# Teaching a Nanobody to Fit an MSBL1 Ferredoxin

One exposed proline sits at the heart of this site. Three aromatic side chains of the starting binder rest against it, in a loop that follows a short helix. The target is a ferredoxin from candidate division MSBL1; ferredoxins are small iron-sulfur proteins that carry electrons. The binder is a nanobody, a single antibody domain that makes contact largely through three variable loops, CDR1 to CDR3.

Target sequence: MAEVSIDQDTCTGCGTCAALCGDVFEIGSAGKAQLVEEYQGDDPASGTVPDDIGCTQTGADSCPVNAITVE

Starting nanobody: EVQLVESGGGLVQPGGSLRLSCAASGVKYVPYLAGWFRQAPGKGREFVATHLRRSDGYRTNYADSVKGRFTISRDNAGNSVYLQMNSLRAEDTAVYYCLFIERLDGDYYDFAFYWGQGTQVTVSS

Residues are numbered sequentially along each chain. The proline is the target's Pro64, touched by the binder's Tyr32, Tyr108 and Phe111. Beside it, the binder's Arg54 formed hydrogen bonds to the target's Asp61, Cys63 and Asn66. Each step below tried its mutations on the incumbent, the best design so far. Structures and outcomes alike were computed; no experiment has tested any of them.

## Step 1: Leu52His with Tyr109Phe

Logged Leu52His together with Tyr109Phe. Predicted affinity for the target: much worsened. The incumbent stayed. In CDR2, Leu52 had only grazed the target's Asp61 and Ser62, while Tyr109 in CDR3 lay against Thr12. The model found no dependable placement for the double mutant, so its new contacts cannot be read. Histidine is more polar than leucine, which may have suited position 52 poorly, but the pair alone cannot say which mutation did the harm.

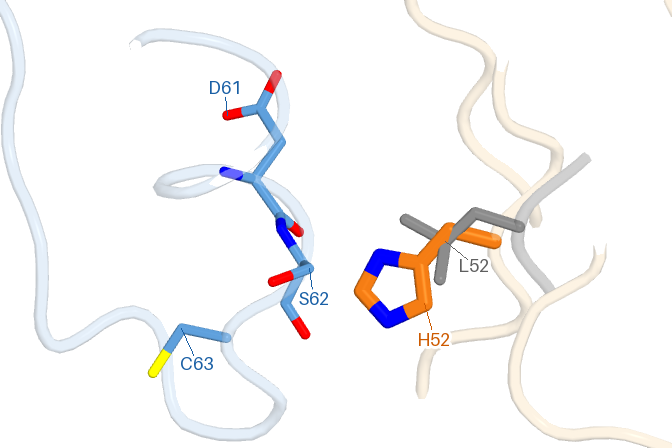
Close-up of Leu52His, with the old side chain in gray, the new one in orange and the target's Asp61, Ser62 and Cys63 in blue. The close-ups each come from a single predicted structure, whose polar contacts are dashed; the text counts only contacts that most of the models share.

## Step 2: Leu99Gln with Tyr109Ile

Predicted binding verdict, Leu99Gln and Tyr109Ile in the binder: far worse. Neither was carried forward. Both positions are in CDR3. Leu99 had made slight contact with the target's Leu20, and Tyr109 had covered Thr12. Again no trustworthy arrangement emerged. Glutamine brought polarity near a greasy leucine, and isoleucine removed an aromatic ring. Either change could plausibly have contributed, and the result does not separate them.

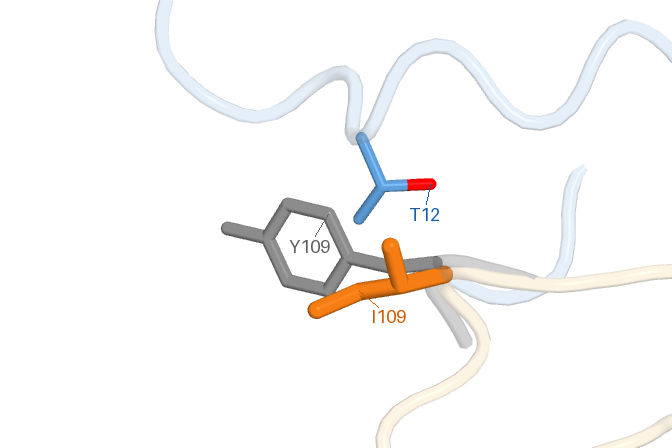
Close-up of Tyr109Ile beside the target's Thr12.

## Step 3: Tyr109Trp

Assuming the binder acquired Tyr109Trp, its complex with the target was predicted to be less stable. The incumbent was kept. This mutation stood alone, so the loss belongs to it. Tyrosine had rested on the target's Thr12; with tryptophan, the model could not settle on a pose. The likely reason is size: tryptophan is aromatic too, but bulkier than the side chain it replaced.

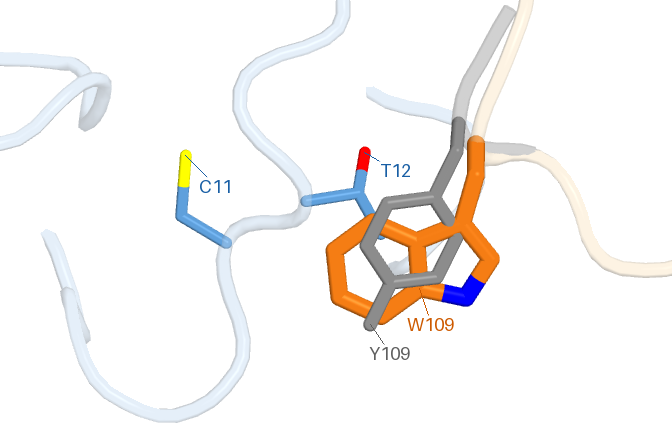
Close-up of Tyr109Trp near the target's Cys11 and Thr12.

## Step 4: Arg54Ile with Tyr109Thr

Applied to the incumbent, Arg54Ile plus Tyr109Thr was predicted to disfavor binding, and the incumbent remained. Arg54, in CDR2, had used its side chain to hydrogen-bond to the backbone of the target's Asp61 and Cys63, and to Asn66. Isoleucine held no steady contact there, and it cannot form side-chain hydrogen bonds. Thr109 still touched the target's Thr12. The binder's Arg59 gained a salt bridge to Asp61, while Tyr108 lost its contact with Val65. The new salt bridge evidently did not make up for the losses in the prediction.

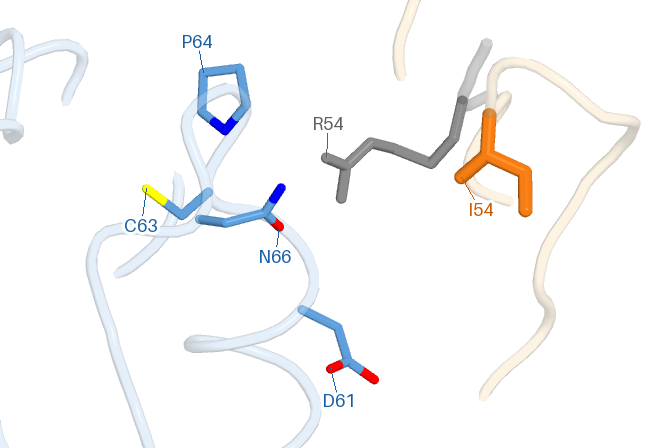
Close-up of Arg54Ile with the target's Asp61, Cys63, Pro64 and Asn66.

## Step 5: Tyr109Phe

Logged Tyr109Phe. Predicted affinity for the target: maintained, at about the same level. With no clear gain, the mutation was not adopted. Phenylalanine kept the contact with the target's Thr12, suggesting that the ring matters more here than tyrosine's hydroxyl. This also sheds light on step 1: since Tyr109Phe alone was tolerated, the large predicted loss there probably depended on Leu52His, alone or in combination.

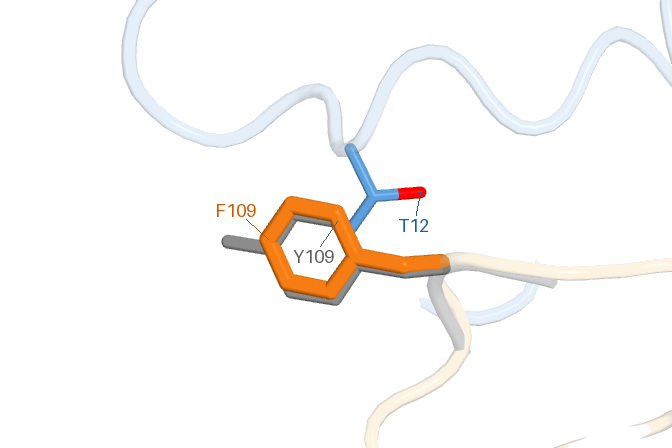
Close-up of Tyr109Phe against the target's Thr12.

## Step 6: Phe111Ala

Predicted binding verdict, Phe111Ala in the binder: far worse. The incumbent held. Phe111, in CDR3, had spanned three target residues: Cys14, Thr16 and Pro64. Alanine keeps only a methyl group, and the model no longer gave a reliable pose. The simplest inference is that the site lost a broad nonpolar surface that alanine was too small to replace.

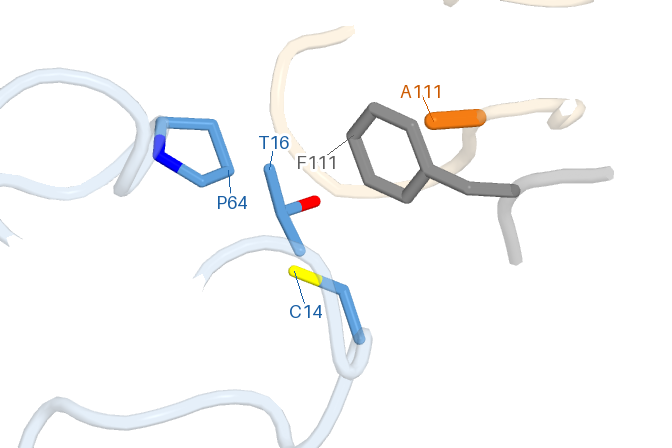
Close-up of Phe111Ala with the target's Cys14, Thr16 and Pro64.

## Step 7: Arg54Thr

Assuming the binder acquired Arg54Thr, its complex with the target was predicted to be less stable, so Arg54 was retained. Here the position was tested by itself. Threonine can hydrogen-bond, but it is much shorter than arginine and uncharged. It probably could not replace the set of bonds to the target's Asp61, Cys63 and Asn66, though the lack of a dependable pose leaves its actual contacts unknown.

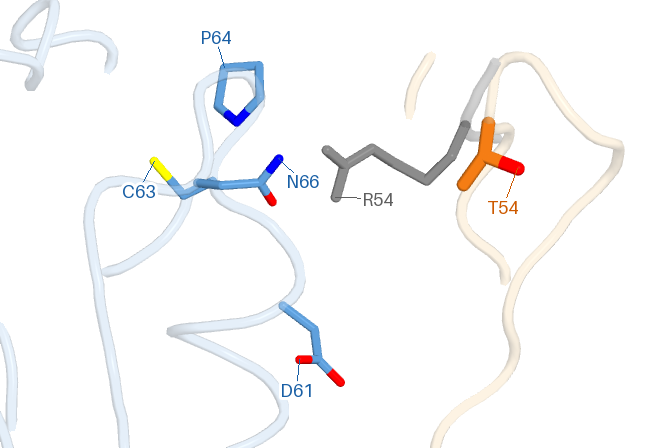
Close-up of Arg54Thr with the target's Asp61, Cys63, Pro64 and Asn66.

## Step 8: Tyr32His with Tyr108Asn

Applied to the incumbent, Tyr32His plus Tyr108Asn was predicted to disfavor binding strongly; neither was kept. Tyr32, in CDR1, had touched the target's Pro64 and hydrogen-bonded through its side chain to the backbone of Ser62. Tyr108, in CDR3, had covered Pro64 and Val65, while its own backbone bonded to Thr12. No credible pose came back. Both replacements are smaller and more polar than tyrosine, a plausible handicap beside proline and valine, but the two effects remain tangled.

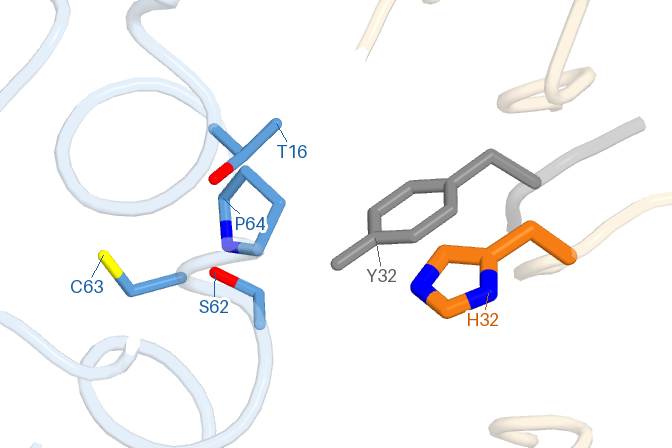
Close-up of Tyr32His with the target's Thr16, Ser62, Cys63 and Pro64.

## Step 9: Tyr108Phe with Ala112Gly

Logged Tyr108Phe together with Ala112Gly. Predicted affinity for the target: improved. The double mutant became the new incumbent. Phe108 preserved every listed contact of Tyr108: the backbone hydrogen bond to the target's Thr12 and the packing against Pro64 and Val65. Position 112, also in CDR3, had no steady target contact before or after. Elsewhere, the binder's Thr50 settled against Thr58, and Asn61 hydrogen-bonded to Asp61. A less polar ring may suit the proline and valine, but the gain cannot be divided between the two mutations.

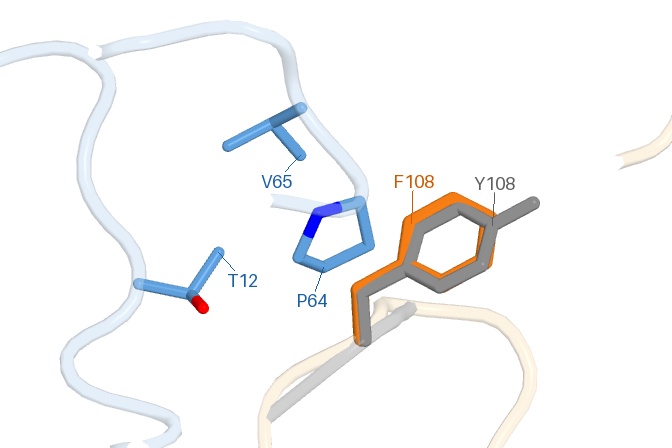
Close-up of Tyr108Phe with the target's Thr12, Pro64 and Val65.

## Step 10: Leu52Ile

Predicted binding verdict, Leu52Ile in the binder: improved. Ile52 joined the incumbent. Leucine had only brushed the target's Asp61 and Ser62; isoleucine lay firmly against both. The two side chains are equally greasy but branch differently, so shape is the likely difference. Nearby, the binder's Thr50 exchanged its packing against Thr58 for a hydrogen bond, and Asn61 also bonded to Thr58.

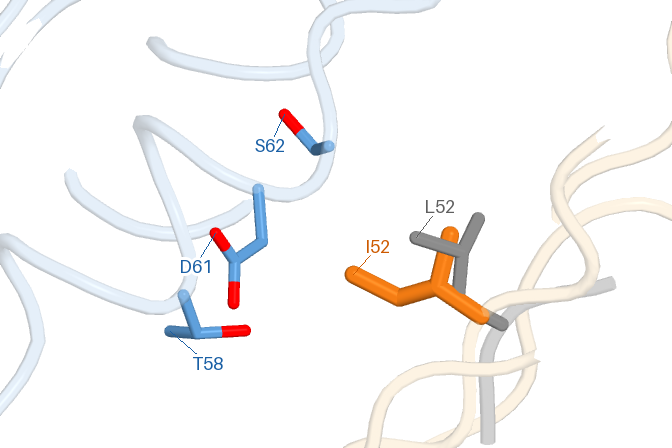
Close-up of Leu52Ile with the target's Thr58, Asp61 and Ser62.

## Step 11: Arg54Lys with Phe111Tyr

Assuming the binder acquired Arg54Lys and Phe111Tyr, its complex with the target was predicted to be far less stable. Both were set aside. Arg54 had been bonding to the target's Asp61, Cys63 and Asn66 while also touching Pro64; Phe111 had covered Cys14, Thr16 and Pro64. No firm pose was recovered. Lysine keeps the positive charge but offers fewer hydrogen-bonding groups than arginine, a possible cause. Tyr111 could not be judged from this pair.

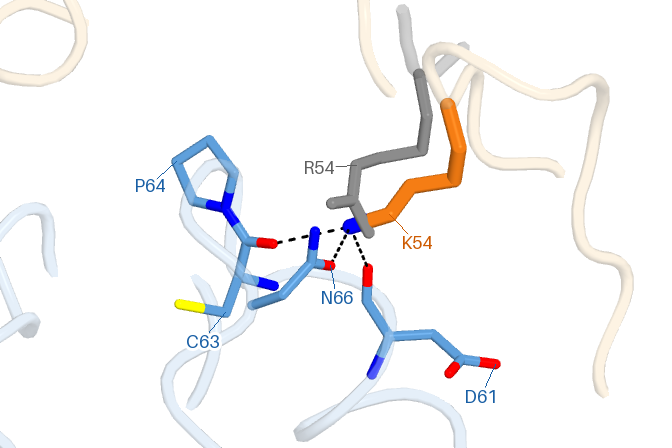
Close-up of Arg54Lys with the target's Asp61, Cys63, Pro64 and Asn66.

## Step 12: Phe108His

Applied to the incumbent, Phe108His was predicted to disfavor binding strongly, and Phe108 stayed. Histidine lost all steady contact, including the backbone hydrogen bond to the target's Thr12. The neighboring Tyr109 moved onto Pro64 and Val65, yet that did not rescue the prediction. Histidine's ring is smaller and more polar than phenylalanine's, which probably suits this nonpolar patch less well.

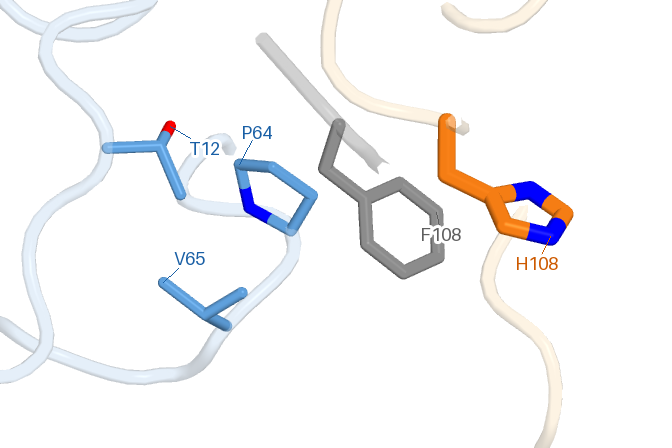
Close-up of Phe108His with the target's Thr12, Pro64 and Val65.

## Step 13: Leu33Ala with Phe111Tyr

Logged Leu33Ala together with Phe111Tyr. Predicted affinity for the target: greatly improved. The pair entered the incumbent. Leu33, in CDR1, had rested on the target's Leu20; Ala33 made no steady contact. Tyr111 kept all three of Phe111's partners: Cys14, Thr16 and Pro64. The binder's Ile52 and Ile101 now reached Leu20, and Tyr32 reached Thr16, although Asn61 lost its bond to Thr58. The smaller alanine may have made room for this rearrangement, but neither mutation can claim the gain alone.

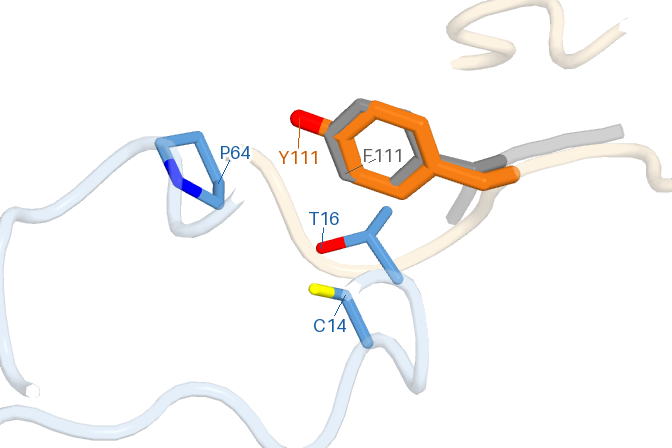
Close-up of Phe111Tyr with the target's Cys14, Thr16 and Pro64.

## Step 14: Thr50Leu

Predicted binding verdict, Thr50Leu in the binder: far worse. Thr50 was retained. This CDR2 threonine had both touched the target's Thr58 and hydrogen-bonded to it. Leucine is larger and has no side-chain group for such a bond, which probably explains at least part of the loss. Its own contacts are unknown, as the model gave no reliable pose.

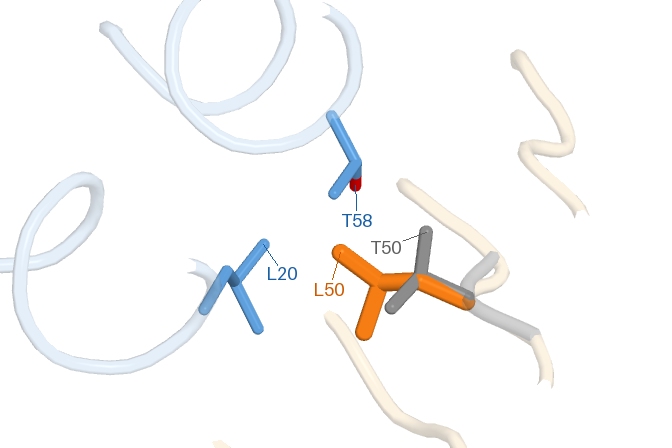
Close-up of Thr50Leu, with the mutant laid onto the earlier design's pose near the target's Leu20 and Thr58.

## Step 15: Leu99Tyr with Phe108Tyr

Assuming the binder acquired Leu99Tyr and Phe108Tyr, its complex with the target was predicted to be far less stable. The incumbent stood. Tyr99 gained firmer contact with the target's Leu20, and Tyr108 kept its backbone bond to Thr12 and its hold on Pro64, but not Val65. Tyr32 dropped Thr16 and its packing on Ser62, and Thr50 lost its bond to Thr58. The bulkier Tyr99 may have disturbed its surroundings, but the pair does not isolate a cause.

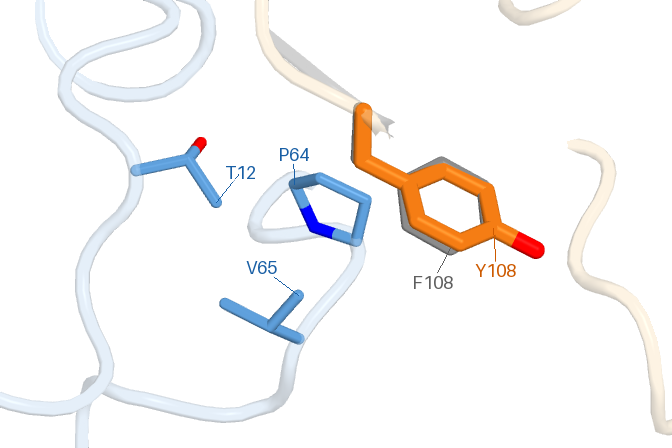
Close-up of Phe108Tyr with the target's Thr12, Pro64 and Val65.

## Step 16: Arg54Trp

Applied to the incumbent, Arg54Trp was predicted to disfavor binding strongly; it was not adopted. Tryptophan held no steady contact with the target, and arginine's bonds to Asp61, Cys63 and Asn66 were gone. Its large ring system, uncharged and with little hydrogen-bonding capacity, was probably a poor substitute.

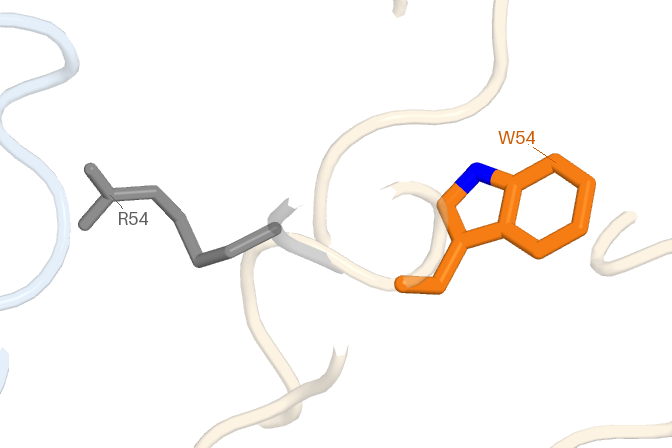
Close-up of Arg54Trp, with the old binder laid onto the new pose and no target residue close enough to be drawn.

## The best design

The best design overall was the one formed at step 13, predicted to bind far better than the start. It carries Leu33Ala, Leu52Ile, Tyr108Phe, Phe111Tyr and Ala112Gly.

Best nanobody: EVQLVESGGGLVQPGGSLRLSCAASGVKYVPYAAGWFRQAPGKGREFVATHIRRSDGYRTNYADSVKGRFTISRDNAGNSVYLQMNSLRAEDTAVYYCLFIERLDGDFYDYGFYWGQGTQVTVSS

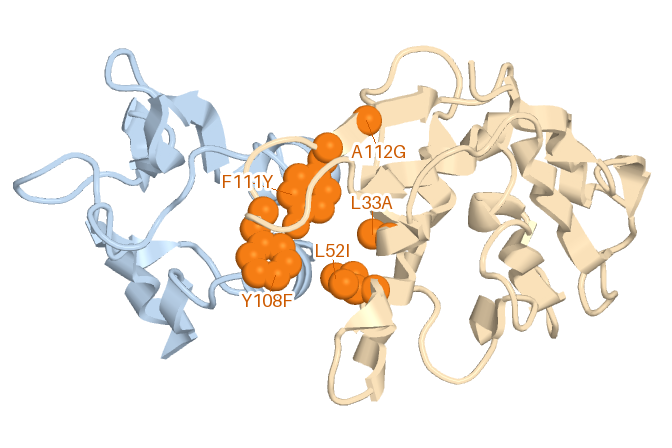
The whole final complex, with the target in pale blue, the binder in pale orange and the side chains that differ from the start as orange spheres.

## What this target wants from a binder

The predictions favor arginine at binder position 54, where its side chain can hydrogen-bond around the target's Asp61, Cys63 and Asn66. Isoleucine, threonine, lysine and tryptophan all fared worse, though isoleucine and lysine were tried only alongside other mutations.

Around the target's Pro64, they favor aromatic rings. Position 108 suited phenylalanine, while histidine failed alone. Position 111 needed more than alanine; tyrosine worked there in company with Ala33, but its separate contribution is unknown. At position 109, tyrosine and phenylalanine were about equal against Thr12, and tryptophan was worse.

Along the target's helices, the predictions favor isoleucine at position 52, against Asp61 and Ser62, and threonine at position 50, facing Thr58. Avoid leucine at position 50, and be wary of histidine at position 52. A small residue at position 33 looks promising, but only as part of its successful pair. Tyr32 is worth keeping for its contacts with Thr16 and Ser62, although its one replacement was never tested alone.